Reading substitutions in a helical minibinder

Target, an archaeal carboxymuconolactone decarboxylase family protein: MRDAACGGVPFRHPERMGKTNYHHSDTPSMVGAEEMRQEIERRLHKQEGFYGFQPFLAQFLSEYPDLFLPYTELSGRLLLEPRHLSLKEMELASVAASAALGSEHCLNVHIPQARKVGASKEEIVEAVMVGCLMAMTKGQSIAFRKLSELE

Starting binder, 90 residues: SDERLEEVREELDEFAEERFEERREEILENFGGEEAEEKLDRLDRMKPNIHRMIEGTLENLAEDAEDGPSDDELEEVKEEAKKLVKTLLD

The predicted pose of the binder on its target:
């Protein structure tokens, strides 16, 4: 099963983003560009090791370093190196959020990931139920406030 | 099956400890000052996460198998856990 939400079509983009320009100064810009390319590849590799596949959004954004680096810094610290929640708790939170959004793609990613980081089936069921409960109450709150306006 | 699961747990814990020490040395060799301190702090915070992950993974394996896991299942989970430990600590 694949990331069908990512379209499944290979992304094609001109190589303008992320390229270093030649200039007449020393090699510092060329050294810095190589260091940047190595860091981008390291982050892509780490994500692939964590999930078992290359996430589409990270791969797409890798051609835009100004967006890729802060994006993967956030996602990496949050999902791969959480400071307060355990890896299990973070994936269960992701499962709950994915269930609330009704995202088949995110559930296909995070349910197996939750198992890999040690969540039990019962814990995953509870996370799904909490997410679905939150989604249900959204409509109830709106509708019942309108009903209450009839007093 | 308890004895085999405990042997796998001990192997994974030893693997993780070896990887923790390797990563600590890499950080100290390649970074300094506040950056090294931040990376070492994050590494130390990951220790209990790694051990909880190993424990939960093995508990799931024990629970999922009616007559206990096969030797193949044990090896597969062990190798997958090692790859994940490497990824998380890289």
């Amino acid at each position: 099963m694949r990331d069908a939400a990512c379209g499944g079509v290979p992304f094609r983009h001109p190589e303008r983003m992320g390229k270093t320009n030649y200039h007449h100064s020393d090699t510092p810009s060329m050294v810095g560009a190589e260091e940047m390319r190595q860091e981008i590849e390291r982050r892509l590799h780490k994500q692939e090791g964590f999930y078992g596949f290359q996430p589409f959004l990270a791969q797409f954004l890798s051609e835009y370093p100004d967006l890729f680096l802060p994006y993967t810094e956030l996602s990496g610290r949050l999902l791969l190196e959480p400071r307060h929640l355990s890896l299990k708790e973070m994936e269960l939170a992701s499962v709950a959020a994915s269930a609330a959004l009704g995202s088949e793609h995110c559930l296909n990613v995070h349910i197996p990931q939750a198992r890999k980081v040690g969540a039990s089936k019962e814990e995953i069921v509870e996370a799904v139920m909490v997410g679905c409960l939150m989604a249900m109450t959204k409509g109830q709150s709106i509708a019942f406030r309108k009903l209450s306006e009839l007093e | 099956s308890d004895e085999r699961l405990e042997e796998v747990r001990e192997e994974l814990d030893e693997f993780a400890e070896e990887r923790f020490e390797e990563r600590r040395e890499e950080i100290l060799e390649n970074f300094g000052g506040e950056e090294a301190e931040e990376k070492l702090d994050r590494l130390d915070r990951m220790k209990p996460n790694i051990h909880r992950m190993i424990e939960g993974t093995l508990e799931n394996l024990a629970e999922d198998a009616e007559d206990g896991p096969s030797d193949d299942e044990l090896e597969e989970v062990k190798e997958e856990a090692k790859k994940l430990v490497k990824t998380l600590l890289d």

The target site combines a charged patch (R77, E81, R83), hydrophobic side chains (F50, L80, L87, V117) and loops with exposed backbone. The binder's helix 2 runs from the charged patch to target R115, while helix 3 lies against target K46, G49 and F50. All structures and outcomes here come from computation, not measurement.

Each mutant is made from, and compared with, the best design so far. Substitutions always refer to the binder.

Problem. Does M46Q do anything to binding at all?

Solution. Yes, it is predicted to strengthen it. In helix 2, methionine rests against target E81. Glutamine keeps that contact and adds a hydrogen bond to the backbone of target L80, so its amide probably satisfies a polar group that methionine cannot. Nearby, binder N49 moves its backbone hydrogen bond from target L87 to P82. M46Q is carried forward.

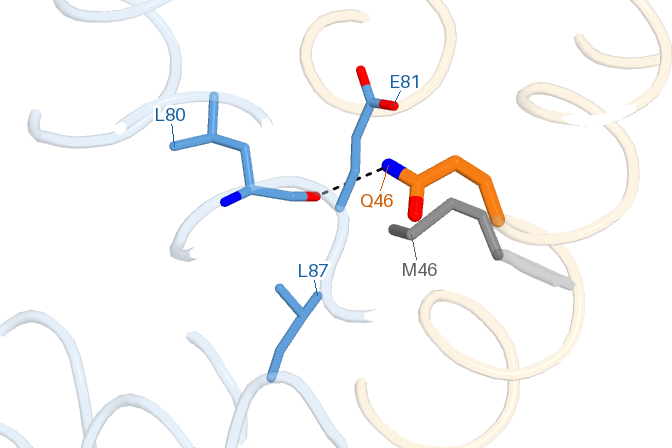
M46Q beside target L80, E81 and L87, with the old side chain gray, the new one orange and target residues blue. In every panel, a dashed line is a polar contact in that particular model; the discussion ignores those that don't recur across predictions.

Problem. Would N49T be considered an affinity-maturing change?

Solution. No, predicted affinity erodes sharply. This helix 2 asparagine bonds to the backbone of target P82 and touches target L87. With threonine, the binder cannot be placed reliably. The shorter, branched side chain may be unable to reach the loop.

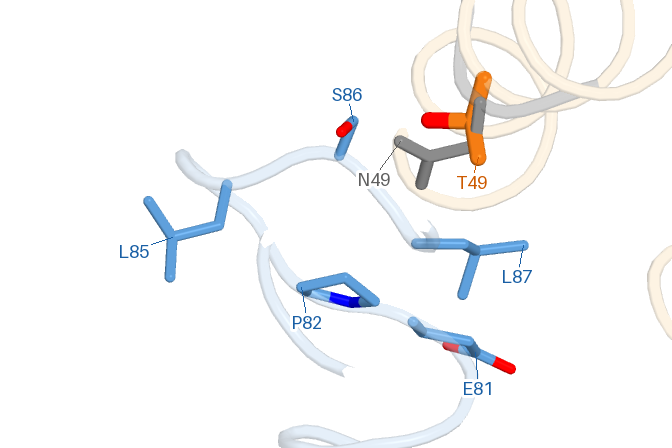
N49T near target P82, L85, S86 and L87.

Problem. Would you expect Q46V to help this binder engage the target?

Solution. No, it is expected to hinder engagement. Valine gives up glutamine's contacts with target L80 and E81, and the salt bridge from binder E38 to target R77 also goes. Valine seems to lack both the reach and the polar tip this spot favors.

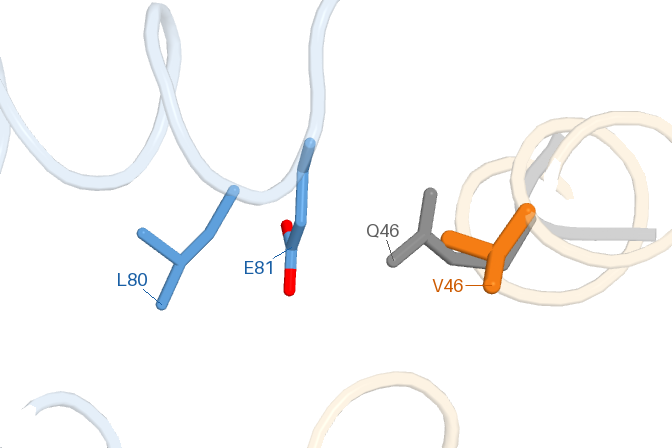
Q46V beside target L80 and E81.

Problem. Which bin fits L84F: stronger binder, weaker binder, or no change?

Solution. A much weaker binder, by prediction. Leucine in helix 3 sits against target F50, whereas phenylalanine yields no dependable model of the complex. Pairing aromatic rings can be favorable, but here the ring is plausibly too bulky.

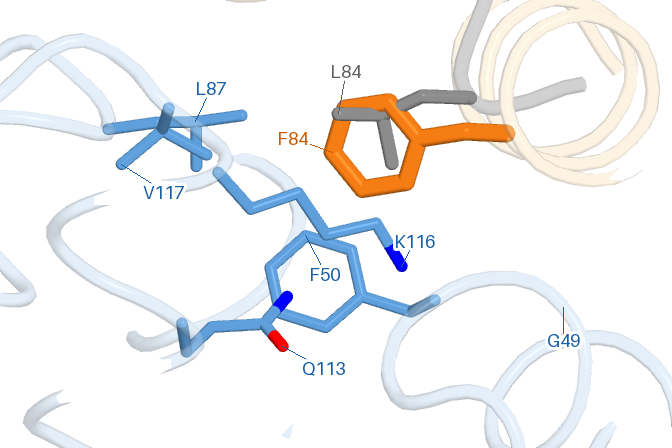
L84F among target F50, L87, K116 and V117.

Problem. Would swapping the best design so far for the D64E mutant improve our hit?

Solution. No, it is a lateral change in the model. Either acid on helix 2 forms a salt bridge with target R115, suggesting that the flexible arginine accommodates both lengths. The binder keeps D64.

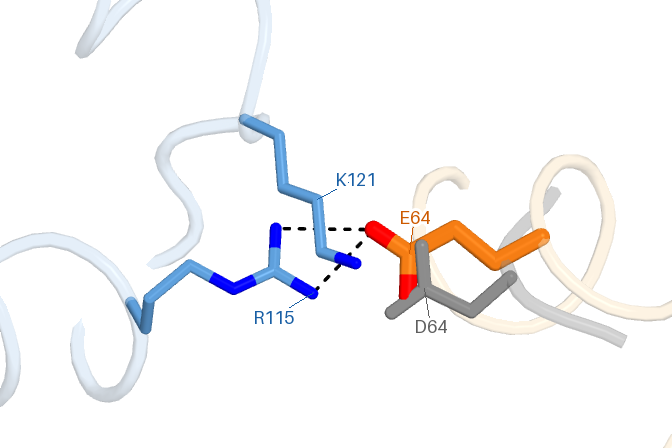
D64E with target R115 and K121.

Problem. Do E38Y and R42Q together do anything to binding?

Solution. Yes, they weaken predicted binding. In helix 2, binder E38 and R42 form salt bridges with target R77 and E81, respectively. In the mutant the binder shifts: tyrosine leans on target R83, and glutamine hydrogen-bonds to that arginine and to the backbone of target E81. These contacts apparently do not repay the lost charge pairs, though neither substitution can be blamed alone.

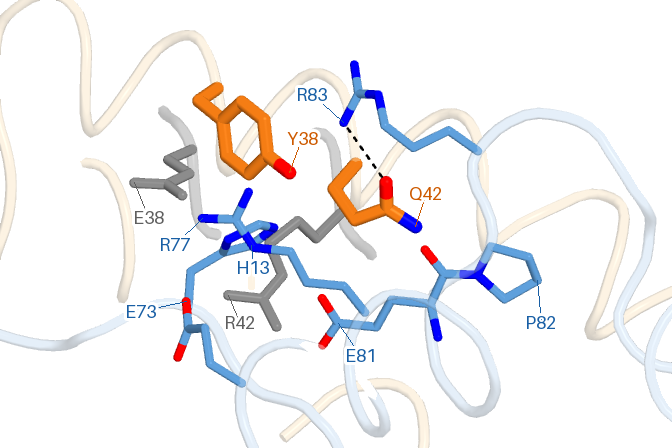
E38Y and R42Q near target E73, R77, E81 and R83.

Problem. Would R45D count as an affinity-maturing change?

Solution. No, it erodes computed affinity. Binder R45, in helix 2, lies against target R83 despite their like charges. Aspartate keeps the contact and makes it a salt bridge, which looks attractive, so the contacts do not explain the loss.

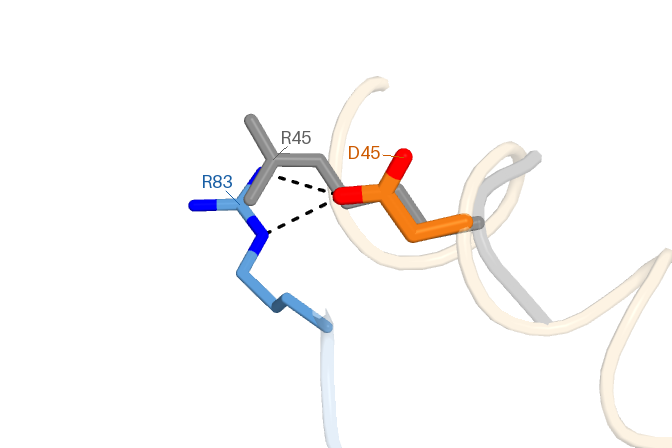
R45D beside target R83.

Problem. Would you expect E63Q to help the binder engage?

Solution. No, modelled engagement seems unaffected. Glutamine removes a helix 2 negative charge close to target E122 but finds no lasting partner. The repulsion may be too well screened by water to matter, and the binder keeps E63.

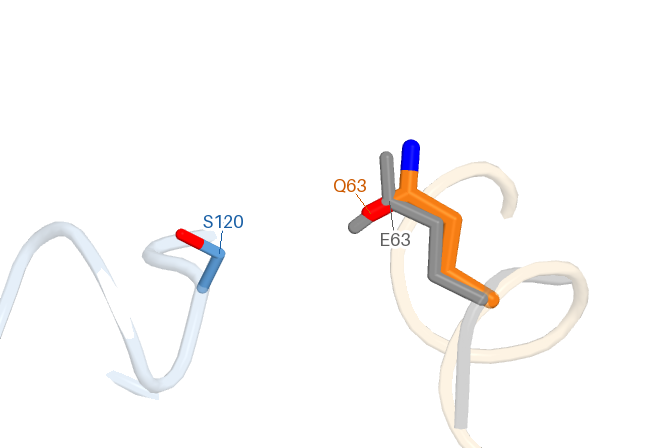
E63Q near target S120.

Problem. Where does Q46R with N60T belong: stronger binder, weaker binder, or no change?

Solution. Weaker binder, as predicted by the model. Arginine gains a salt bridge with target E81, but loses the bond to the target L80 backbone and approaches the like charge of target K46. Farther along helix 2, threonine keeps asparagine's backbone bond to target G118, drops that to A119 and touches S120. Either lost hydrogen bond could contribute.

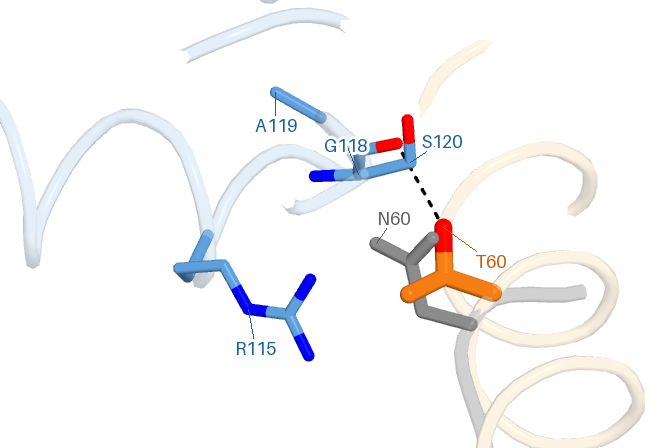
N60T with target R115, G118, A119 and S120.

Problem. Would a mutant carrying K83R and T87A improve our hit?

Solution. Yes, it is a predicted improvement. Both substitutions lie in helix 3. Lysine has no stable partner, and arginine only grazes target G49. Alanine retains threonine's packing against target G49 and F50 but gives up that against target K46, which binder D90 now packs against. Binder T57 and E80 also gain contacts with target K116. The helix may settle more snugly, but the credit cannot be divided. Both are carried forward.

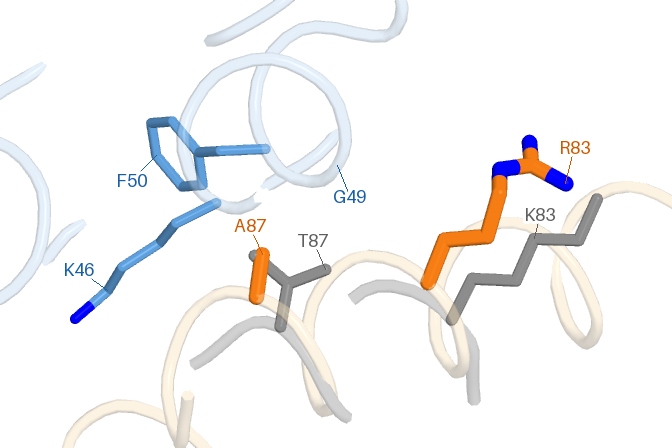
K83R and T87A near target K46, G49 and F50.

Problem. Does Q46M do anything to binding in this background?

Solution. Yes, it weakens it in the model. Methionine still touches target E81 but cannot make glutamine's bond to the target L80 backbone. This reversal supports the inference that the amide matters, even after helix 3 has changed.

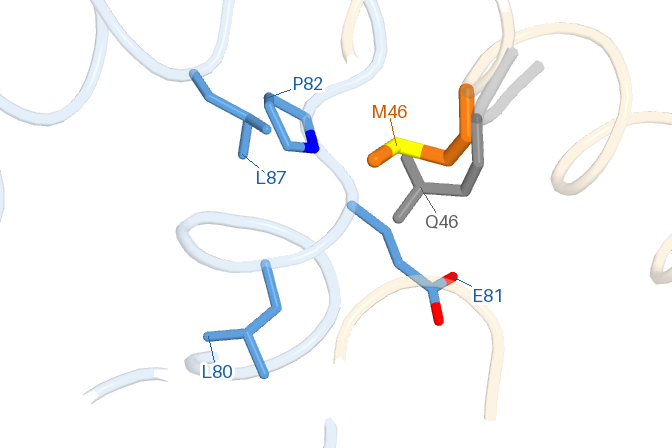
Q46M beside target L80, E81, P82 and L87.

Problem. Would R45G with N49Q be considered affinity-maturing?

Solution. No, predicted affinity falls steeply. Glycine abandons the packing against target R83. Glutamine keeps asparagine's backbone bond to target P82 and adds bonds to L85 and L87, yet binder Q46 loses its bond to target L80. Glycine may loosen helix 2, or the longer amide may displace its neighbors. Extra hydrogen bonds at one position do not guarantee a better interface.

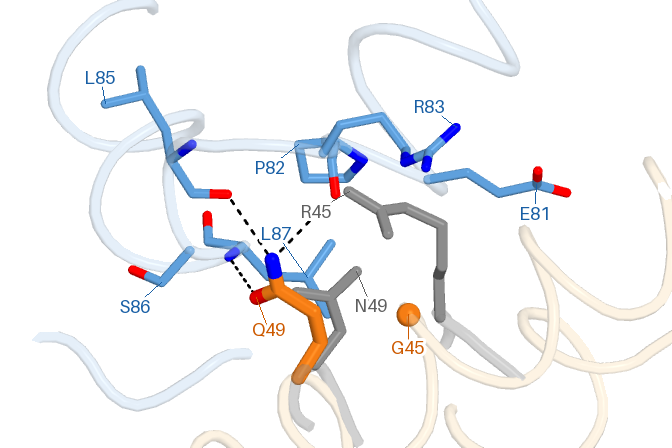
R45G and N49Q along target P82, R83, L85 and L87.

Problem. Would you expect Q46F to help engage the target?

Solution. No, the prediction is that it hinders engagement. The ring lies against target E81 and L87, but the bond to the target L80 backbone disappears, and binder N49 trades target P82 for other partners in that region. Added hydrophobic contact seems a poor replacement for glutamine's hydrogen bond.

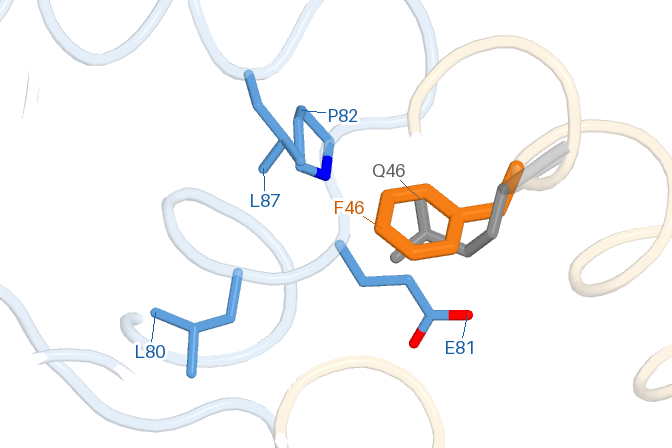
Q46F near target L80, E81, P82 and L87, with the old binder laid onto the new pose.

Problem. How would you sort L84I: stronger binder, weaker binder, or no change?

Solution. Stronger binder, in the prediction. Both isomers contact target F50 and K116. With isoleucine, binder R83 settles against target G49, while binder T57 loses its bond to the target K116 backbone. Taken with the phenylalanine result, this suggests that shape matters beyond hydrophobicity. L84I is carried forward.

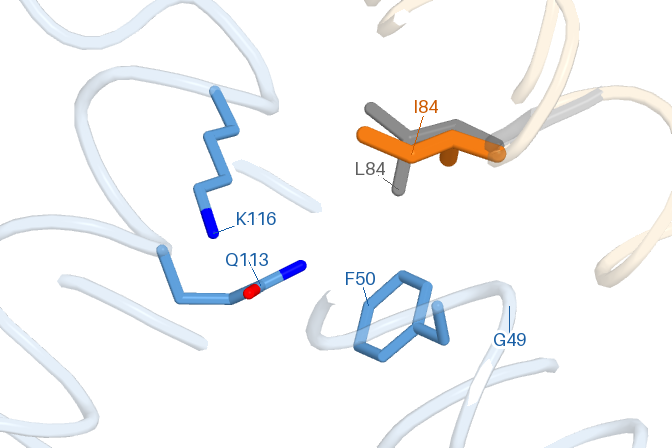
L84I among target G49, F50, Q113 and K116.

Problem. Would swapping in the K86R mutant improve our hit?

Solution. No, the computed change is lateral. Neither lysine nor arginine at this helix 3 position holds a contact with the target, which probably explains the indifference. The binder keeps K86.

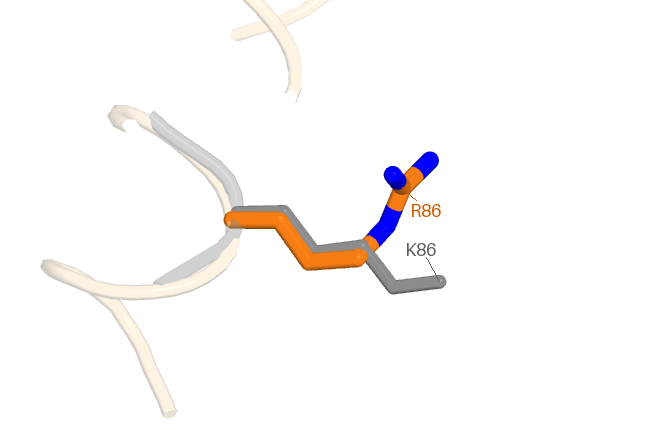
K86R, with the old binder laid onto the new pose and no target residue close enough to draw.

Problem. Do R42V and R83A together affect binding at all?

Solution. Yes, they greatly weaken predicted binding. Valine touches target E81 but cannot form arginine's salt bridge, and the neighboring bridge from binder E38 to target R77 also breaks. In helix 3, binder R83 by now packs against target G49 and bonds to its backbone, whereas alanine hardly reaches it. Disturbing both helices at once may explain the size of the loss.

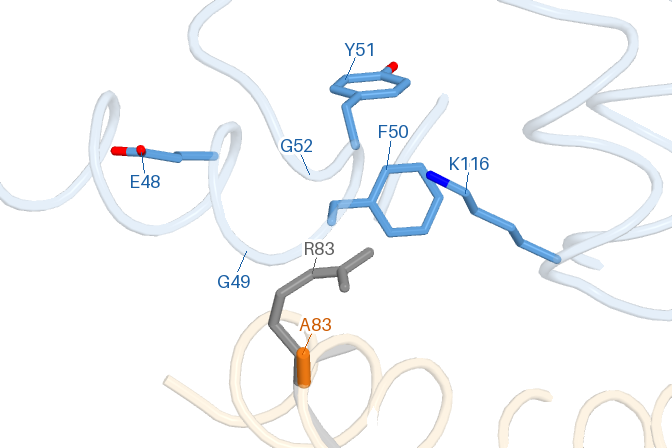
R83A near target E48, G49, F50 and K116.

Problem. Would D13E with T57V be considered affinity-maturing?

Solution. Yes, the pair matures predicted affinity. Position 13, in helix 1, has no persistent target contact with either acid. In helix 2, valine only skims target K116, V117 and G118, as threonine does. Both replacements tend to suit helices somewhat better, but the contacts do not explain the gain or show which is responsible. Both are kept.

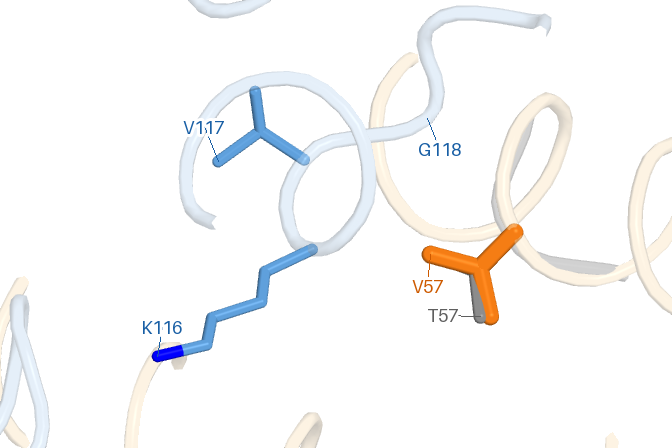
T57V beside target K116, V117 and G118.

The best design overall carries D13E, M46Q, T57V, K83R, L84I and T87A. Its interface is modelled with confidence, and it is predicted to bind far better than the starting binder.

Final binder: SDERLEEVREELEEFAEERFEERREEILENFGGEEAEEKLDRLDRQKPNIHRMIEGVLENLAEDAEDGPSDDELEEVKEEAKRIVKALLD

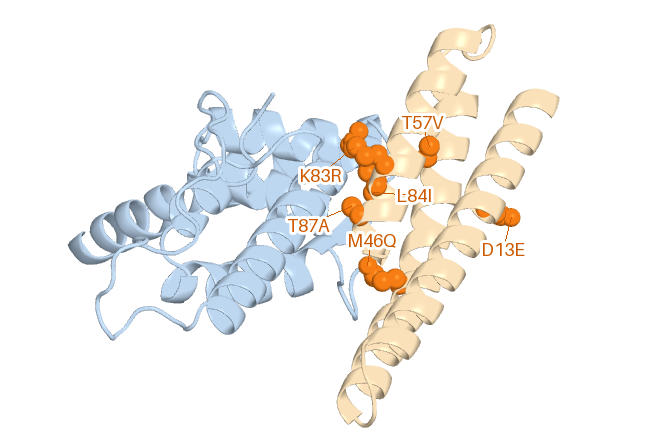
The whole final complex, with the target pale blue, the binder pale orange and side chains that differ from the start as orange spheres.

For this target, the predictions favor a helix 2 that pairs charges: binder E38, D41, R42 and D64 meet target R77, R83, E81 and R115, respectively, and either acid serves at 64. They also favor amides that reach exposed backbone, with binder Q46 at target L80, binder N49 at target P82, and binder N60 at target G118 and A119. The case is clearest for 46 and 49, since 38, 42 and 60 change only in paired substitutions and 41 is untested.

The favored hydrophobic contacts put binder M53 against target V117 and binder I84, A87 and L88 around target F50, with binder R83 alongside at target G49. On the binder, the predictions argue against a hydrophobic residue at 46, threonine at 49, phenylalanine at 84 and giving up the salt bridges at 38 and 42. They also prefer arginine to aspartate at 45, however inviting that charge reversal looks.